# Nanobody variants against a Mucilaginibacter transcriptional repressor

The target was a transcriptional repressor from Mucilaginibacter, possibly a single domain of it. Its site spanned two helical stretches and the adjoining loops, with acidic residues and lysines around a hydrophobic patch.

Target sequence: MNYQTQIHRASKSRLTEKQKEYNRVNDLIVEFINTLTDTKDAEFLWLEITKKGYKMSITSFYSRLKKLVEAGLIIKIHVANNKFVYKSTLY

Starting nanobody (VHH): EVQLVESGGGLVQPGGSLTLSCAASGSISSIALTAWYRQAPGKKRELVAGIFRSGNTVYMDSVKGRFTISRDNAKNSVYLQMNSLRAEDTAVYYCAAEDPSSDSFEDYWGQGTLVTVSS

Co-folded model of the target and the binder:
Amino acid sequence: MNYQTQIHRASKSRLTEKQKEYNRVNDLIVEFINTLTDTKDAEFLWLEITKKGYKMSITSFYSRLKKLVEAGLIIKIHVANNKFVYKSTLY
Amino acid sequence: EVQLVESGGGLVQPGGSLTLSCAASGSISSIALTAWYRQAPGKKRELVAGIFRSGNTVYMDSVKGRFTISRDNAKNSVYLQMNSLRAEDTAVYYCAAEDPSSDSFEDYWGQGTLVTVSS
């Protein structure tokens, strides 16, 4: 079950165009992370998403990662001195 | 509000080096992201390198290993060290910065500095 499916199941009410786009971008972030077999920090992930044409502030991106971790769609790992990396739940 | 002024551009031969500077009027250490972009004639503006508040850095593949971004908080400046320059590096280079309190992408932009790599 992908993140987009979970979002639509949890909110059956009509979604705004802003919410639909927010969800679509979050799905793309999870899909990208699921292609990775190793861990990456937030800044690497932000760069790769930006290269794909999905531009957002780094502050917004940190917030999205936090929500994706809380939803159980990606895994956050503490590596040292307030340094964090992220990985797919598939590996 | 942060104002950004780039400097250090010029004419250089292939294989040469240049250091670009981005001086800020406000505190650069509190900025979420400072990045260098470039725009070659007839091409879209592209990200080159970025430095985050944490000190972490990112680079486009085309410049990785040749360019180094750094920050000097005491001088309120960000630098781009460009080594092993190639003709395809010819572009106007822009400094951009993101305010940590903003949802906006790259809130502040400099005027640009021209780098020409030619024999």

All structures and outcomes here were computed, and none was tested experimentally. Numbering runs sequentially along each chain and follows no antibody scheme.

In the starting model, binder L33, L47, F52 and F105 surrounded target W46. The binder's CDR2 lay against target E43, its CDR3 followed target K55 through T59, and its framework residues M60 and D61 met target K51. Each candidate carried substitutions in the binder and was compared with the template, meaning the best design up to that point.

## CDR3 and CDR2 around target I58

The first candidate, E to T at position 98 with P to H at position 100, was a far poorer predicted binder. Binder E98 had hydrogen-bonded to target S57 and the backbone of I58, while the backbone of binder P100 bonded to target T59. The variant could not be placed reliably. Threonine may have been too short, or losing proline may have loosened the loop.

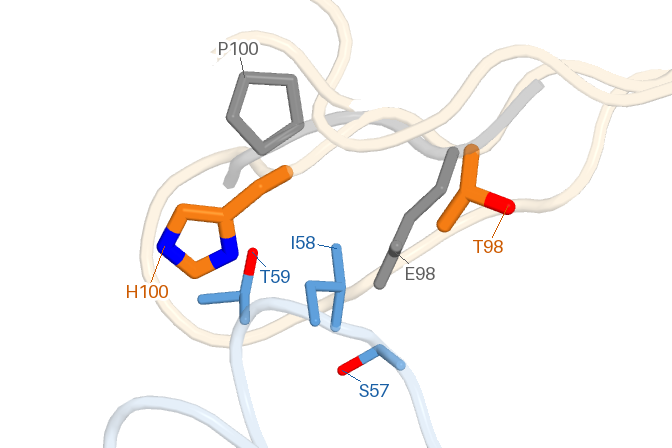
E to T at position 98 and P to H at position 100 on the template's pose, with old side chains gray, new ones orange and target S57, I58 and T59 blue. Dashes in these pictures mark polar contacts in a single prediction; some don't hold up in repeat predictions, and the text doesn't count them.

With F to M at position 52, V to A at position 58 and E to M at position 98, computed binding went down sharply. Binder F52 had rested against target E43, W46 and I58, and binder V58 against target E43 and L47. No dependable pose remained. An aromatic ring, some nonpolar bulk and a hydrogen-bonding carboxylate disappeared together, so their costs could not be separated.

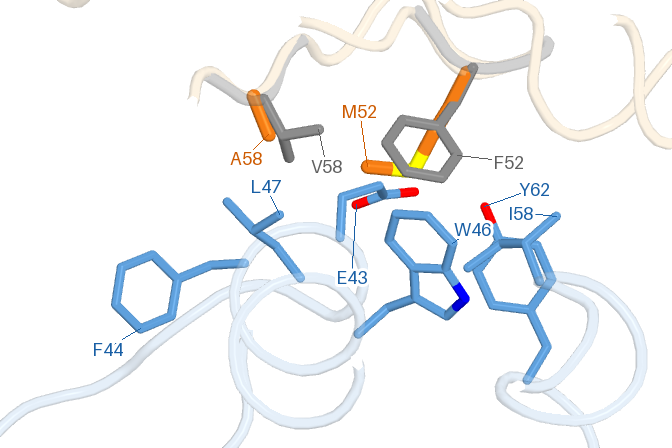
F to M at position 52 and V to A at position 58, overlaid on the template's pose near target E43, W46, L47 and I58.

Pairing F to T at position 52 with V to I at position 58 ranked far lower. Both original residues had touched the helix bearing target E43, and where their replacements sat was uncertain. Isoleucine adds only one carbon, whereas threonine trades a broad ring for a small polar group, making position 52 the likelier cause.

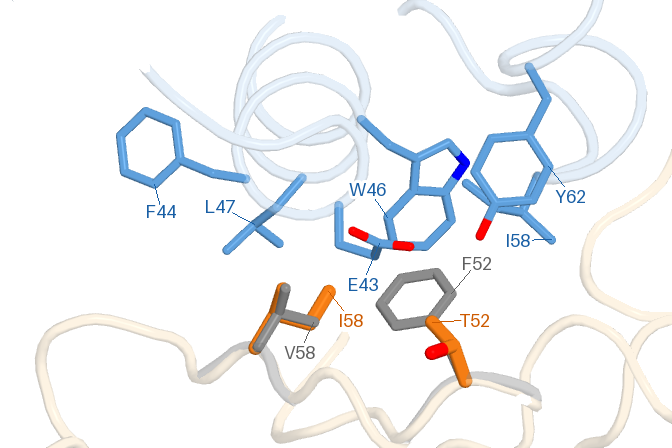
F to T at position 52 and V to I at position 58 on the template's pose, beside target E43, W46, L47 and I58.

The calculation strongly disfavored F to L at position 52, S to D at position 104 and F to L at position 105. Binder F105 had lain against target W46, K55 and M56, while binder S104 only grazed target S57. The complex became uncertain, perhaps because two leucines could not reproduce the flat surfaces that the phenylalanines had offered target W46.

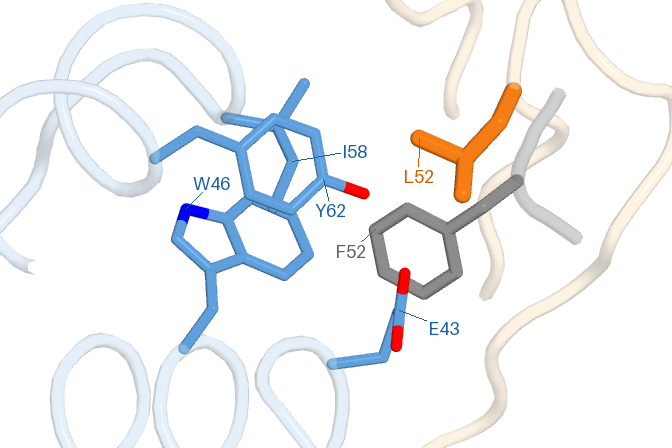
F to L at position 52, with target E43, W46, I58 and Y62.

On its own, F to L at position 52 ranked far lower too. The ring's contacts with target E43, W46 and I58 gave way to no trustworthy arrangement. This candidate isolated the position: since leucine is also hydrophobic, the result suggested that the patch needed phenylalanine's size and shape as well as its nonpolar character.

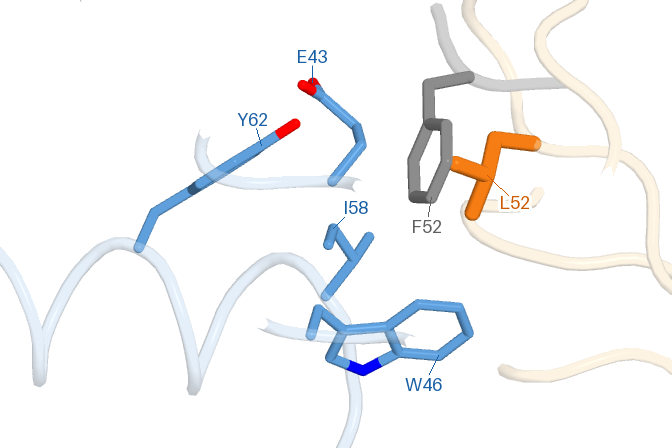
The single substitution of F to L at position 52 among target E43, W46, I58 and Y62.

## The surface from target D41 to W46

A candidate with L to V at position 33 and S to Y at position 54 was a much poorer predicted binder. Binder L33, in CDR1, had leaned on target W46, and binder S54 had just brushed target E43. With no secure pose to inspect, the reason stayed open: valine might have fallen short of the tryptophan, or tyrosine might have crowded the rim.

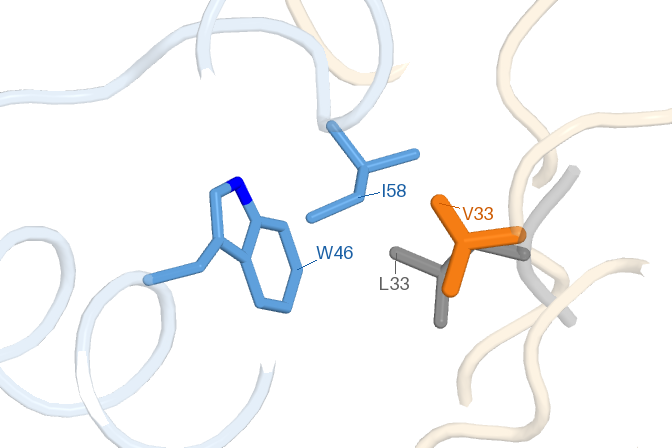
L to V at position 33 beside target W46 and I58.

Combining N to L at position 56 with V to W at position 58 was expected to hurt badly. Binder N56 had hydrogen-bonded to target E43, which a leucine side chain cannot do. Tryptophan also brought a large ring to the spot where valine had met target E43 and L47. Either could have explained the lack of a convincing complex.

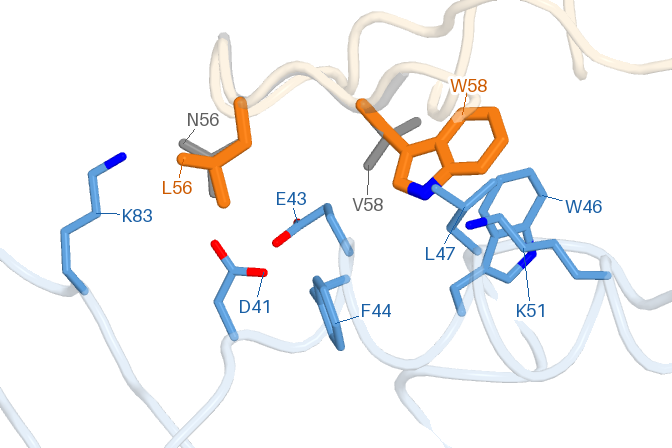
V to W at position 58 and N to L at position 56 on the template's pose, near target D41, E43, L47 and K51.

F to L at position 52, E to Q at position 98 and D to R at position 103 together ranked lower, again without a reliable pose. Glutamine removed the charge from the residue that had bonded to target S57 and I58, and binder D103 had only skimmed target S57. The drop was smaller than with leucine alone, a difference the contacts did not explain.

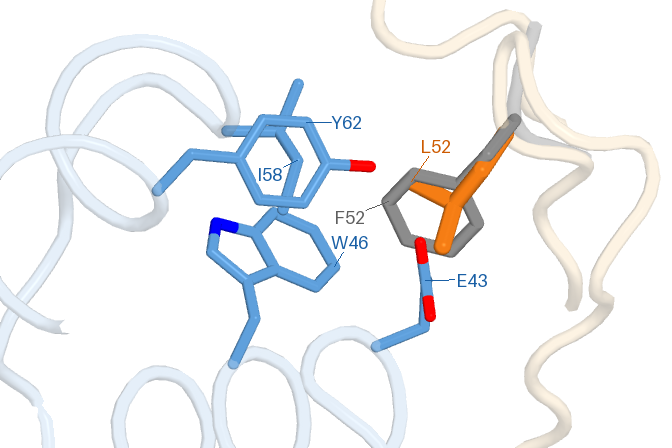
F to L at position 52, laid onto the template's pose with target E43, W46, I58 and Y62.

N to R at position 56 gave a far better predicted binder. In place of asparagine's hydrogen bond to target E43, arginine formed a salt bridge with target D41 while still lying against E43. Its length and positive charge probably suited this acidic edge. Binder E98 lost its packing against target I58, as did binder F105 against target W46, but those losses were evidently affordable. This candidate became the template.

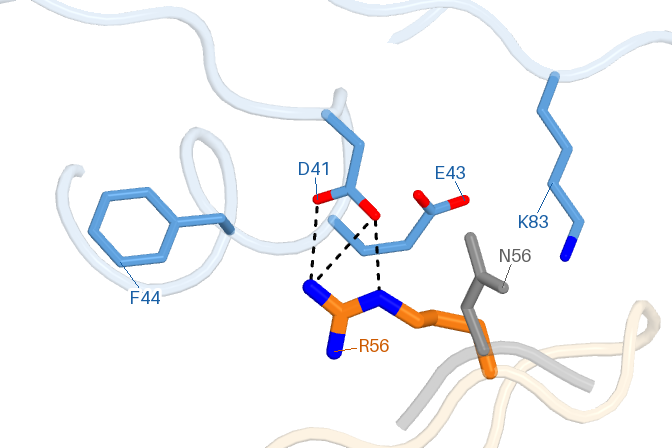
N to R at position 56 with target D41, E43, F44 and K83.

On that template, F to M at position 52 with D to R at position 99 sent computed binding steeply down. Binder D99 had made only glancing contact with target T59, and the variant's placement was unresolved. Flexible methionine may have replaced the ring poorly against target W46 and I58, although the charge reversal could also have disturbed CDR3.

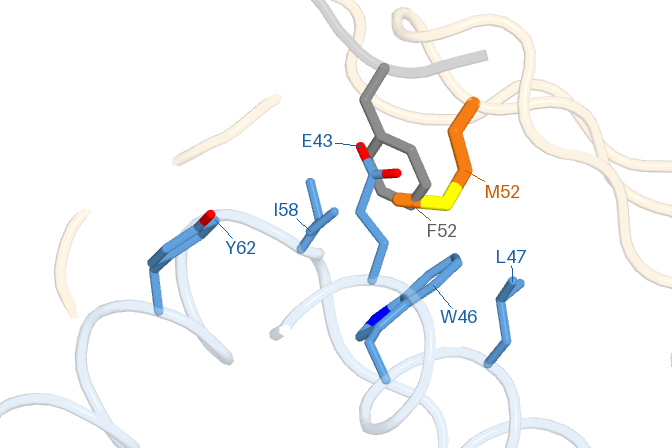
F to M at position 52 near target E43, W46, L47 and I58.

The candidate carrying F to W at position 52, R to T at position 56 and F to R at position 105 was heavily disfavored. Threonine could not keep the salt bridge to target D41, and arginine replaced a ring that had covered target K55 and M56. No credible pose emerged, and amid those changes the larger aromatic at position 52 could not be judged separately.

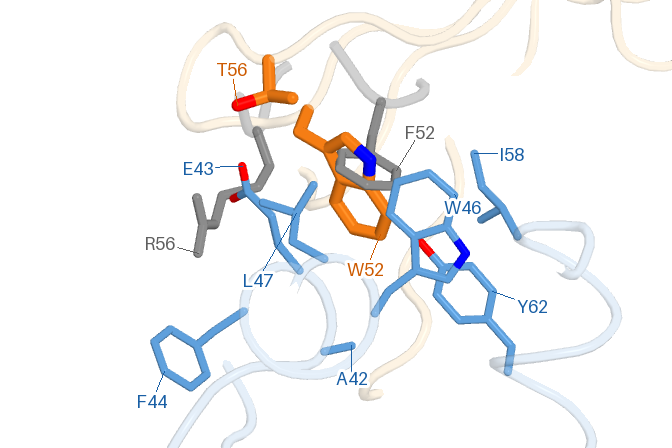
F to W at position 52 and R to T at position 56, with target E43, F44, W46 and I58.

## CDR3 along target K55 to S60

F to W at position 105, made alone, ranked far lower. Phenylalanine had sat against target K55 and M56, whereas tryptophan held no lasting contact with the target, and the binder shifted its pose. The larger ring was apparently hard to accommodate with the rest of this template unchanged.

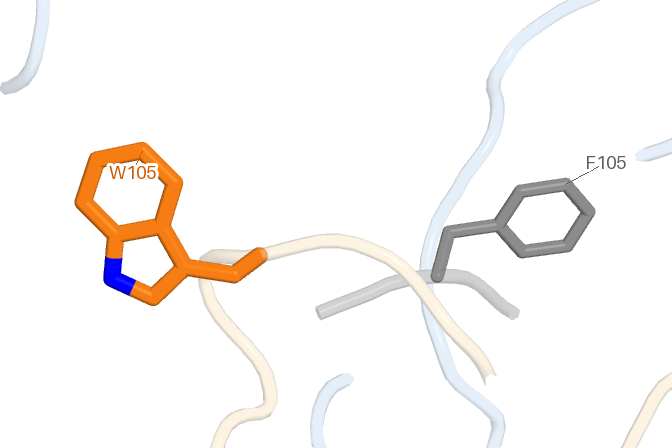
F to W at position 105, with the old binder laid onto the new pose and no target residue near enough to draw.

Computed binding fell a long way with A to V at position 32, L to Y at position 33 and E to D at position 98. Binder A32 had been at the fringe of target I58 and T59, and binder L33 against target W46, so added bulk may have crowded CDR1. Aspartate kept the charge but perhaps lacked the reach to the backbone of target I58. The pose was too uncertain to decide.

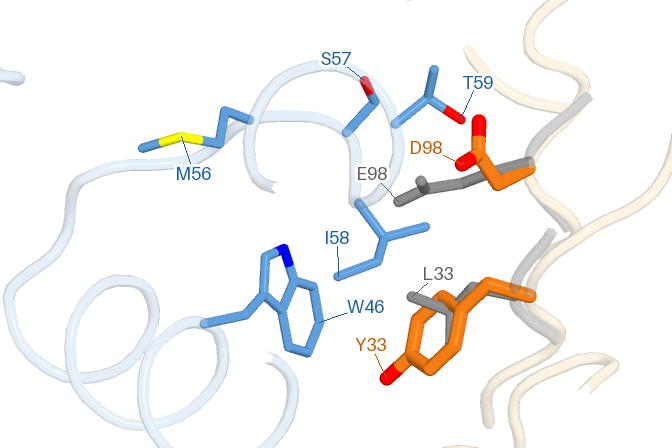
E to D at position 98 and L to Y at position 33 on the template's pose, near target W46, S57, I58 and T59.

E to I at position 98, S to H at position 104 and F to Y at position 105 made a much poorer predicted binder, with no settled placement. Isoleucine's side chain could not accept a hydrogen bond from the backbone of target I58. The other substitutions added bulk near target S57 and a hydroxyl near target K55 and M56, and either might have contributed.

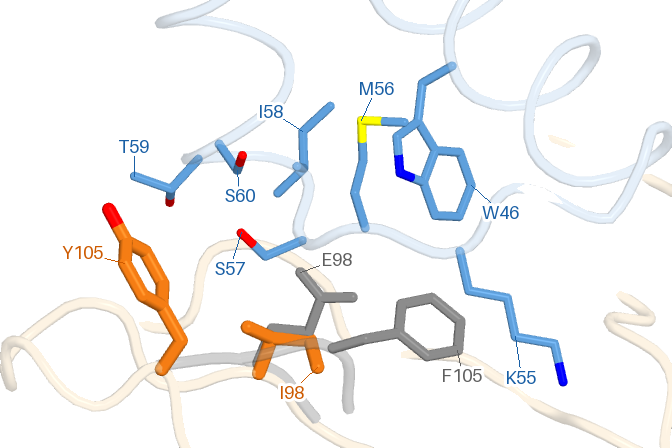
F to Y at position 105 and E to I at position 98 on the template's pose, along target K55, M56, S57 and I58.

I to L at position 31, D to K at position 103 and F to W at position 105 were together favored by the calculation. Binder W105 now rested on target K55 and M56, as phenylalanine had. Binder D103's backbone hydrogen bond to target S57 gave way to light contact between K103 and target S57 and S60, and position 31 had no persistent contact before or after.

Since tryptophan alone had ranked far lower, one or both companions presumably changed how it was accommodated, though the contacts did not show how. All three substitutions were carried into the new template.

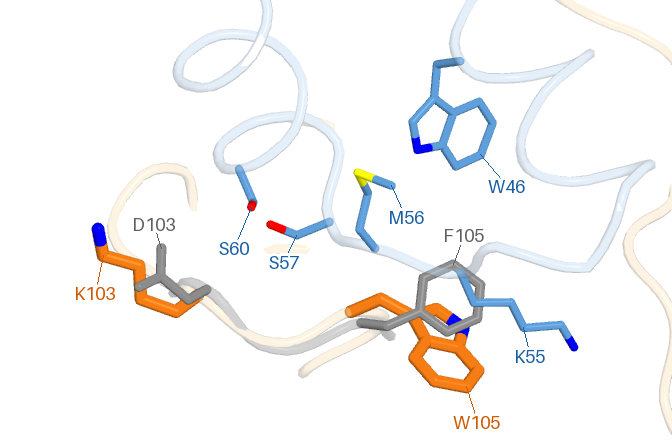
F to W at position 105 and D to K at position 103, with target W46, K55, M56, S57 and S60.

## The rim and center of the interface

The candidate with Y to A at position 59 and E to M at position 106 ranked higher and became the template. Binder position 59 only brushed target L47 in either form, and position 106 made no stable contact. Elsewhere, binder K103 gained a backbone hydrogen bond to target S57, while binder P100 lost its own to target T59. That hinted at an adjustment of CDR3, but neither substitution could be credited individually.

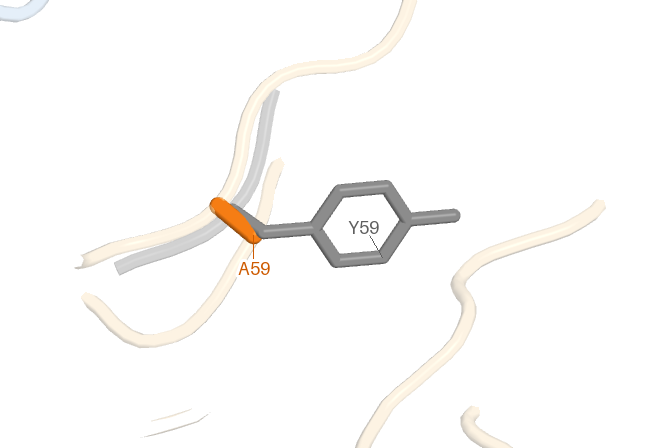
Y to A at position 59, with no target residue close enough to be shown.

F to P at position 52 was expected to hurt greatly. Proline still touched target E43 but lost the ring's contacts with target W46 and I58, and binder K103 lost its backbone bond to target S57. Uncovering the hydrophobic patch was a likely cause, and proline may also have strained the CDR2 backbone.

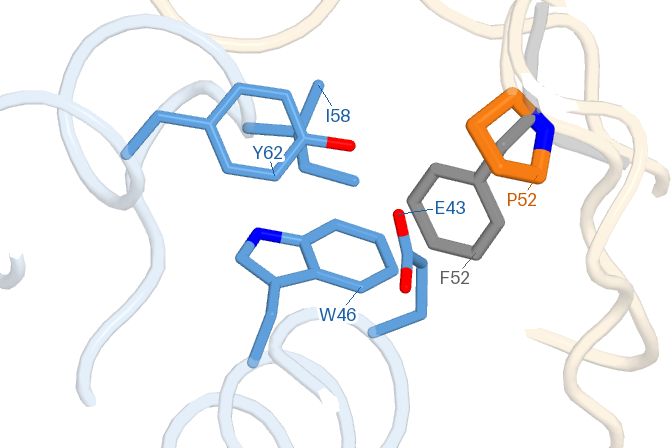
F to P at position 52 facing target E43, W46, I58 and Y62.

With E to M at position 98 alone, computed binding dropped sharply. Glutamate had lain against target S57 and bonded to the backbone of target I58, whereas the methionine variant could not be positioned with confidence. The two side chains are similar in length, so the result pointed to the carboxylate as the important feature.

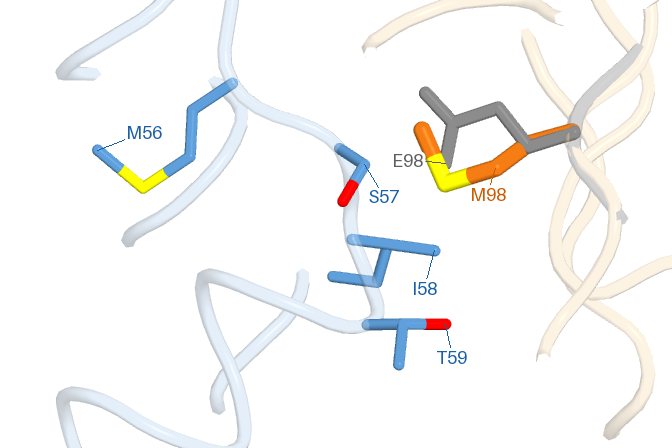
E to M at position 98 on the template's pose, beside target M56, S57, I58 and T59.

## The whole interface

The best design was the template that introduced A59 and M106, which also carried L31, R56, K103 and W105. It was a far better predicted binder than the start, and its interface was modelled with confidence.

Final sequence: EVQLVESGGGLVQPGGSLTLSCAASGSISSLALTAWYRQAPGKKRELVAGIFRSGRTVAMDSVKGRFTISRDNAKNSVYLQMNSLRAEDTAVYYCAAEDPSSKSWMDYWGQGTLVTVSS

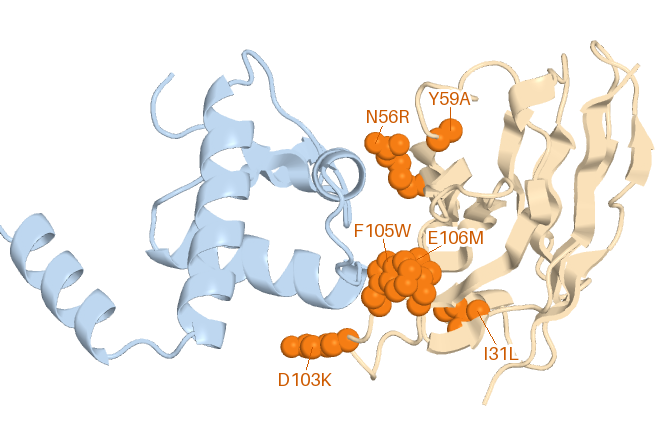
The final complex, with the target pale blue, the binder pale orange and side chains that differ from the start as orange spheres.

The predictions favored a binder that covered target W46 and I58 with a phenylalanine at position 52, supported by binder L33 and L47 on the tryptophan and binder V58 on target E43 and L47. At the edges, they favored a long, positive arginine at position 56 for target D41, and a glutamate at position 98 for the backbone of target I58. Binder M60 and D61 met target K51 through packing and a salt bridge, although neither was varied.

In CDR3, the preferred designs kept an aromatic ring at position 105 against target K55 and M56. Tryptophan was favored there only alongside binder L31 and K103, with the backbone of K103 bonding to target S57 and S60 in the final model. The clearest things to avoid, by the calculation, were leucine or proline at position 52, a nonpolar stand-in for glutamate at position 98, and enlarging the ring at position 105 on its own.